Tuning a nanobody against a bacterial TNase-like protein

Our target is a bacterial protein containing a TNase-like domain, with this sequence: MSYKYEYTNCKVKKIVDGDTIDIDIDLGFDCWLHNQRIRLAGIDTPESRTRNIDEKALGLAAKRRLKEVCKGTIKLVSHGRDKYGRILGTIFTPEGTDICFLLIEEGHAVEYHGGTKKIWA

The binder is a nanobody, numbered sequentially along its chain, and starts as: QVQLQESGGGLVQAGGSLRLSCAASGSISSFLVVGWYRQAPGKLRELVAAIFRGGSTYYADSVKGRFTISRDNAKNTVYLQMNSLKAEDTAVYYCNARELRSRRLPAYWGQGTQVTVSS

Predicted complex (target, then binder):
Amino acid sequence: MSYKYEYTNCKVKKIVDGDTIDIDIDLGFDCWLHNQRIRLAGIDTPESRTRNIDEKALGLAAKRRLKEVCKGTIKLVSHGRDKYGRILGTIFTPEGTDICFLLIEEGHAVEYHGGTKKIWA
Amino acid sequence: QVQLQESGGGLVQAGGSLRLSCAASGSISSFLVVGWYRQAPGKLRELVAAIFRGGSTYYADSVKGRFTISRDNAKNTVYLQMNSLKAEDTAVYYCNARELRSRRLPAYWGQGTQVTVSS
Repeated sequence: MSYKYEYTNCKVKKIVDGDTIDIDIDLGFDCWLHNQRIRLAGIDTPESRTRNIDEKALGLAAKRRLKEVCKGTIKLVSHGRDKYGRILGTIFTPEGTDICFLLIEEGHAVEYHGGTKKIWA
Repeated sequence: QVQLQESGGGLVQAGGSLRLSCAASGSISSFLVVGWYRQAPGKLRELVAAIFRGGSTYYADSVKGRFTISRDNAKNTVYLQMNSLKAEDTAVYYCNARELRSRRLPAYWGQGTQVTVSS
């Protein structure tokens, strides 16, 4: 069982990609971690910065959808850091919607837990 | 293999409307996404609108508010309602769909339908 750390007051700063965001994390006691990069756990979205124009289009659509659902405050459940130093996390709307699951159900993302990524093109 | 057939293109005056249809030979409910791309002469292909498995939609900024994508799962057909057409909407419009397989997300393309908007 991995440790589970929850942060109910996170401010979205930037949507980097359909599966990557930057947030400020309220730690309580007037302490914040600023500009923390979050890799969304368990999902993969199409690359938005590829030369493949068809994959790029879908990547930009996923990024736009993530921006639409990540308005304002979100909840973060942290699963630690990946090998690149990003926080691996699941994010929720204030109403409790699992945004990672939403992206899969809507078809913007596919399930991914490491290993070989699916080919979007 | 899934085949996609577009219809509904043609010549229309600016300000007019057209409805494109994309009929699939198989069930469209299994696709992650069905979308419309367009390509004008000398331009790169661009995604115009898409409808995703969960029902969410995407529109390019240039068509937002004028175009509406929809689907009818019973008829295995996706529609693009194009209103308030402009000369710059002139292009060949292609239907595209993507499936989920264990390793790949294969794409299927229609043959395209010409839309020409005269001023």

The site includes a helical face running from target Asp54 to Arg65, a helix end and loop from Ile104 to Glu111, and a loop carrying Lys118, Ile119 and Trp120. Every structure and effect here comes from comparing computed models; nothing is measured.

We begin with Tyr58→Ser/Tyr59→Asn in the binder's CDR2, which is predicted to impair binding. Originally, Tyr58 rests against target Ala61 and Arg64, and the backbone of Tyr59 hydrogen-bonds to that arginine. The mutant cannot be placed reliably, so losing the ring at 58 is only a plausible cause. The starting design remains the running best.

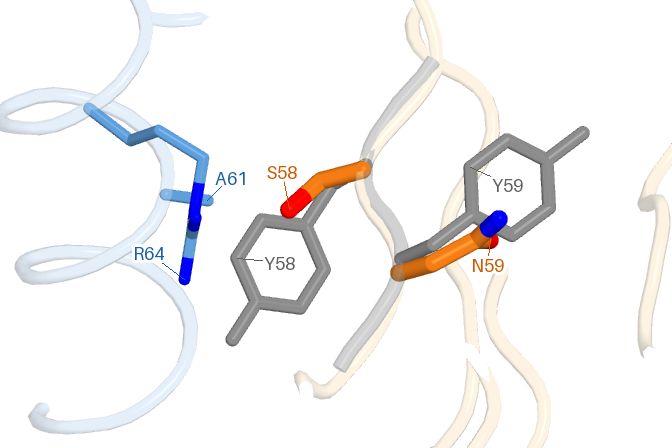
Tyr58→Ser/Tyr59→Asn beside target Ala61 and Arg64, with old side chains gray, new ones orange and target residues blue. Dashes in these pictures mark polar contacts in a single prediction; the text goes by what most predictions agree on, which may be fewer bonds.

With Phe52→Tyr/Arg103→Val, predicted affinity is much lower. Phe52, in CDR2, lies against target Ala61 and His108, whereas Arg103, in CDR3, only grazes the target. There may be no room for an added hydroxyl at 52, though the mutant's position is too uncertain to tell.

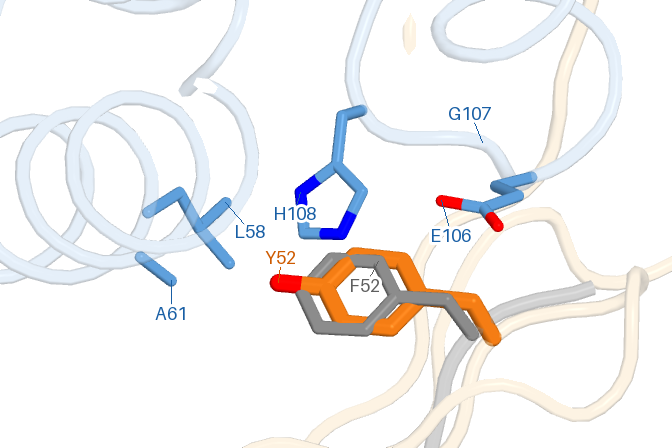
Phe52→Tyr among target Leu58, Ala61 and His108.

Phe52→Asn/Arg104→Phe is expected to reduce affinity sharply. No dependable binding arrangement emerges. Since binder Arg104 hardly reaches target Ile119, the likelier cause is exchanging the ring at 52 for a small polar amide.

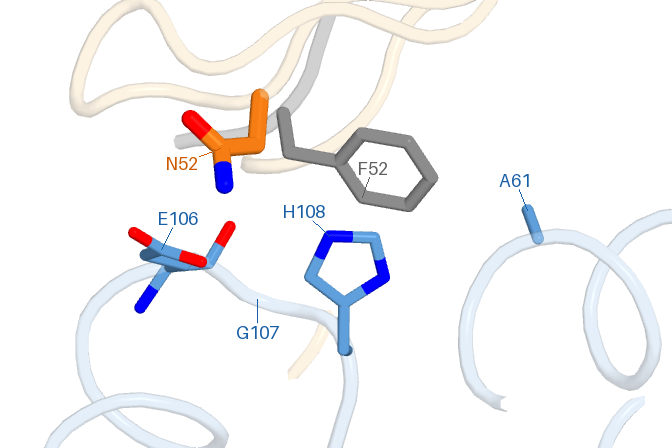
Phe52→Asn, laid onto the earlier pose, near target Ala61 and His108.

Ser56→Asp/Leu100→Glu is predicted to bind more tightly. In CDR2, Asp56 keeps serine's hydrogen bond to target His108 and adds a salt bridge to Arg64, despite lying near the target's Glu68 and Glu106. In CDR3, where leucine simply leaned on target Lys118, Glu100 forms a salt bridge with it and touches Val110. Both acids find positive partners, so either could be responsible. This becomes the running best.

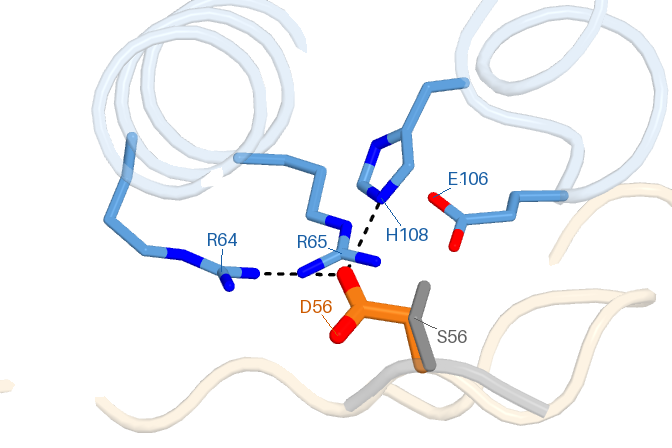
Ser56→Asp with target Arg64, Arg65, Glu106 and His108.

Arg98→Lys/Arg104→Glu, both in CDR3, is expected to enhance affinity. Lys98 stays against target Leu58 but gives up arginine's packing and hydrogen bond with Trp120. Glu104 brushes target Lys118, where arginine had no lasting contact. Elsewhere, binder Tyr37 meets target Asp54, and binder Arg53 bonds to the backbone of target Glu105. Less positive charge near Lys118 may help, but the local contacts offer no clear explanation. We carry both replacements forward.

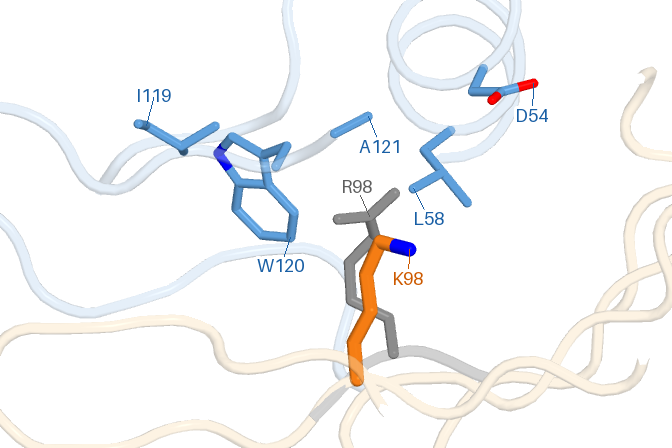
Arg98→Lys near target Asp54, Leu58 and Trp120.

Phe52→Met/Tyr58→Leu gives a predicted loss. Phe52 spans target Leu58, Ala61 and His108, while methionine reaches only His108. At binder position 58, leucine keeps target Ala57 but trades Ala61 for Leu58. The salt bridges from binder Asp56 and Glu100 also disappear, suggesting that the flat rings seat the binder in a way these aliphatic chains cannot.

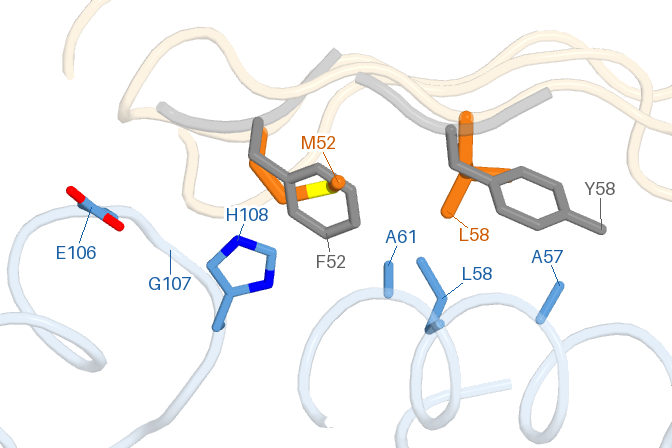
Phe52→Met/Tyr58→Leu against target Ala57, Leu58, Ala61 and His108.

Leu32→Val/Arg103→Val leaves predicted affinity essentially unchanged. In CDR1, Leu32 sits against target Gly107 and Val110, which the shorter valine only skims. Position 103 stays at the fringe of target Lys118. A new hydrogen bond from binder Glu100 to the backbone of target Glu111 may offset the looser packing. Neither replacement is kept.

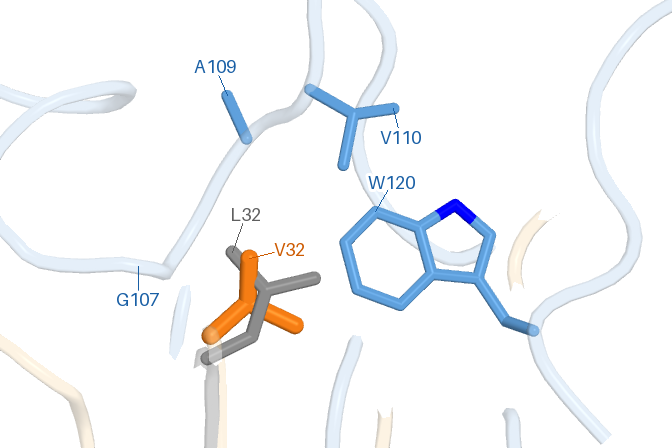
Leu32→Val beside target Gly107, Val110 and Trp120.

Phe52→Tyr/Arg103→Asp is predicted to bind far more weakly. The model finds no convincing placement, so we have no new contacts to read. Still, tyrosine at 52 has now fared badly with two different partners, and binder Arg103 is peripheral, which points toward the hydroxyl.

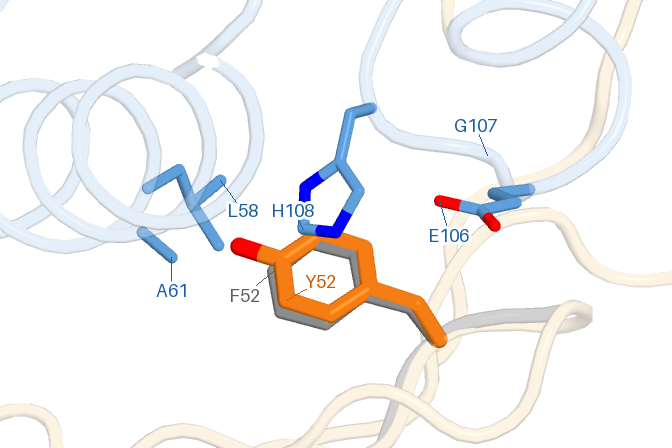
Phe52→Tyr, laid onto the earlier pose, with target Leu58, Ala61 and His108.

For Lys98→His/Ser102→Arg, we see a large predicted loss. His98 still touches target Leu58, but Arg102 loses the hydrogen bond that serine's backbone made to target Lys118, and the binder sits differently. A bulky positive residue near that lysine may disturb the loop, although histidine could also contribute.

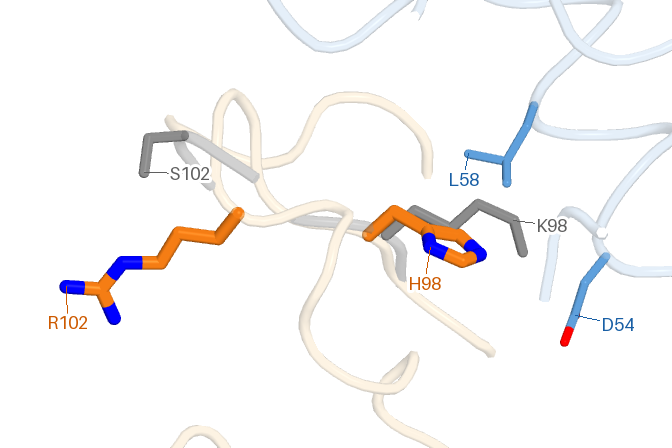
Lys98→His/Ser102→Arg, with the old binder laid onto the new pose, near target Asp54 and Leu58.

Asp56→Ser/Tyr58→Asn is predicted to impair binding severely. Ser56 retains the hydrogen bond to target His108 but loses the packing there and the salt bridge to Arg64. Asn58 keeps target Ala61, leaves Ala57 and hydrogen-bonds to Arg64. Apparently, that bond is a poor substitute for a charge pair and an aromatic ring together.

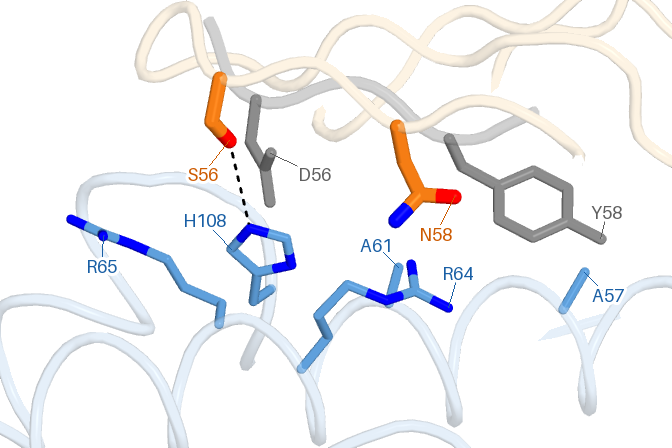
Asp56→Ser/Tyr58→Asn with target Ala57, Ala61, Arg64 and His108.

Predicted affinity for Phe52→Leu/Leu105→Tyr is far lower. In the running best, Phe52 links the target's helix to His108, and binder Leu105 nestles against target Lys118 and Trp120. Two packing sites change at once, and without a trustworthy structure we cannot divide the blame.

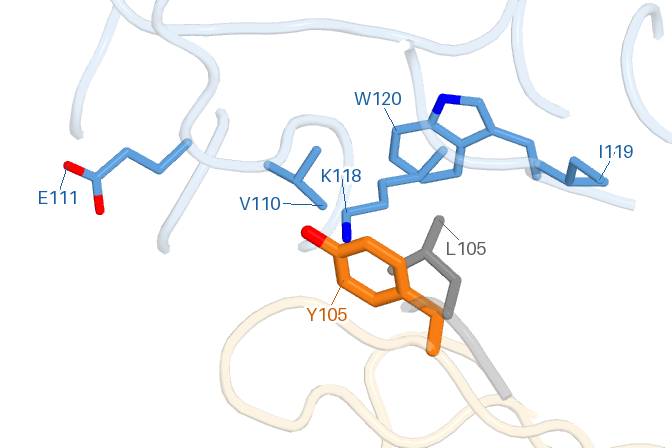
Leu105→Tyr near target Val110, Lys118, Ile119 and Trp120.

Phe52→Leu/Glu104→Pro is expected to reduce affinity greatly. Its placement is also uncertain. Binder Glu104 has little contact to lose, though proline could distort CDR3. The replacement shared with the previous mutant is leucine at 52, suggesting that hydrophobicity alone is insufficient there.

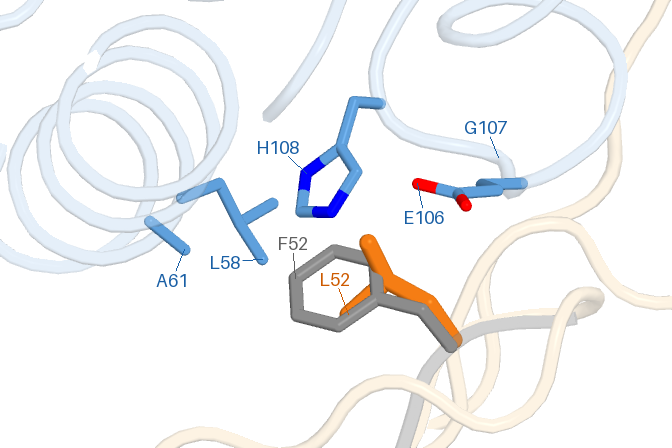
Phe52→Leu among target Leu58, Ala61 and His108.

Glu100→Phe/Arg103→Gly is predicted to improve binding. Phe100 sacrifices the salt bridge to target Lys118 but covers Glu111 as well as Val110. Where Arg103 only grazed Lys118, the backbone of Gly103 now hydrogen-bonds to it, while a similar bond from binder Arg101 is lost. Broader packing and a more pliable loop may together outweigh an exposed charge pair. Both replacements join the running best.

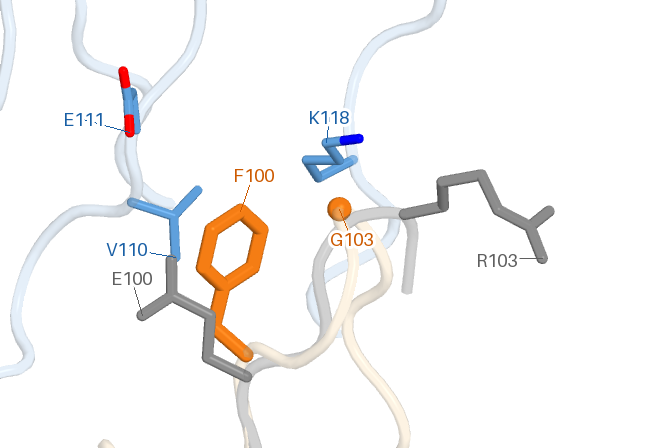
Glu100→Phe/Arg103→Gly beside target Val110, Glu111 and Lys118.

Gly103→Val/Leu105→Pro brings a steep predicted loss. Val103 lacks the backbone bond to target Lys118, and Pro105 abandons leucine's packing on Lys118 and Trp120. Both new residues restrict the backbone, which may keep CDR3 from following the target's surface.

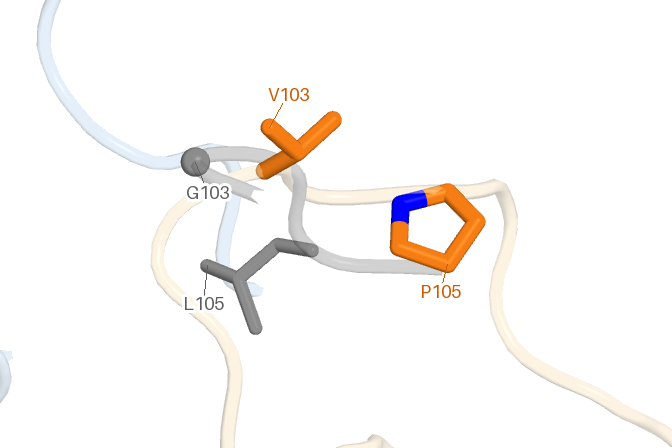
Gly103→Val/Leu105→Pro, with the old binder laid onto the new pose.

With Phe100→Thr/Gly103→Phe, the nanobody is predicted to bind much more weakly. Thr100 scarcely reaches target Val110 and loses Glu111, while Phe103 preserves the backbone bond to target Lys118. That suggests lost packing at 100, although bulk at 103 may carry its own cost.

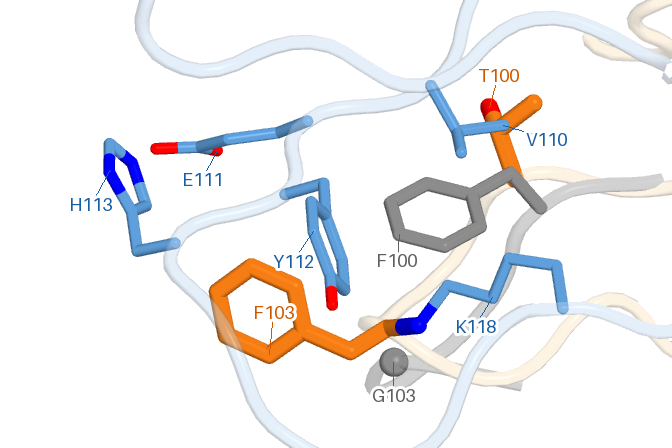
Phe100→Thr/Gly103→Phe near target Val110, Glu111 and Lys118.

Leu32→Val/Phe100→Leu has much lower predicted affinity. Val32 withdraws from leucine's close contacts with target Gly107, Val110 and Trp120, and Leu100 keeps Val110 but misses Glu111. Valine at 32 was tolerated in an earlier setting, so the missing ring may be the cause, or the trimming of two neighbours of Val110 at once.

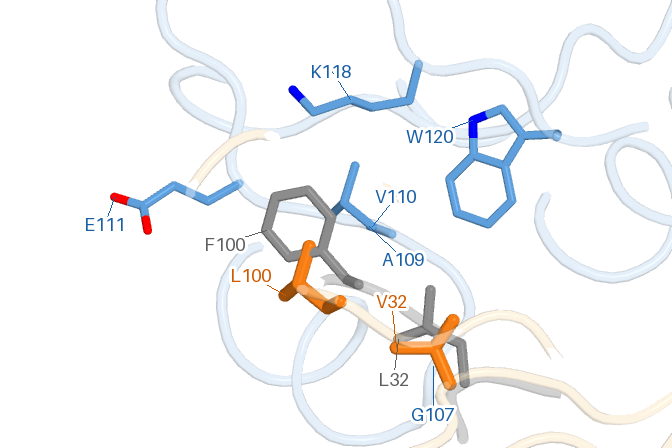
Leu32→Val/Phe100→Leu with target Gly107, Val110, Glu111 and Trp120.

The best design overall carries Ser56→Asp/Arg98→Lys/Leu100→Phe/Arg103→Gly/Arg104→Glu. Its interface is modelled with confidence, and its predicted affinity is far higher than at the start. Here is its sequence: QVQLQESGGGLVQAGGSLRLSCAASGSISSFLVVGWYRQAPGKLRELVAAIFRGGDTYYADSVKGRFTISRDNAKNTVYLQMNSLKAEDTAVYYCNAKEFRSGELPAYWGQGTQVTVSS

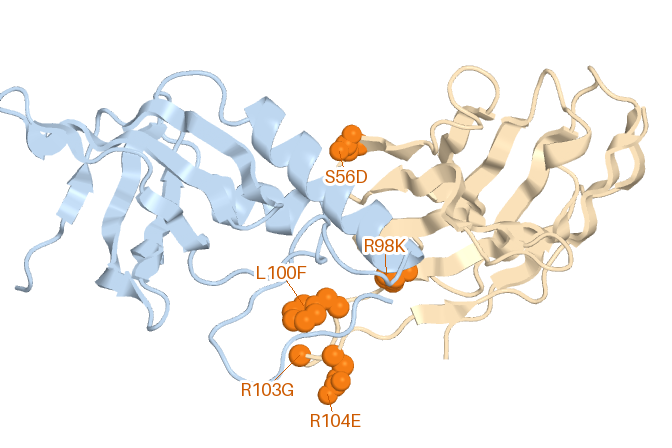
The final complex, with the target pale blue, the binder pale orange and the side chains that differ from the start as orange spheres.

So what does this target want? In CDR2, the predictions favor phenylalanine at 52, against target Leu58, Ala61 and His108, aspartate at 56, facing Arg64 and His108, and tyrosine at 58, along the helix. Around them, the backbones of binder Arg53 and Gly54 bond to that of target Glu106, and framework Tyr37 and Arg45 meet target Asp54.

Across the rest of the site, they favor leucine at 32 and a broad ring at 100 around target Val110, glycine at 103 offering its backbone to Lys118, and leucine at 105 against Lys118 and Trp120. Binder Lys98 and Glu104 are favored as a pair, for less obvious reasons.

Because replacements always come in pairs, each single-position preference is an inference. With that caution, the predictions argue against small polar residues at 58, shrinking the ring at 100, proline or tyrosine at 105, histidine at 98 together with arginine at 102, and, most consistently, replacing Phe52.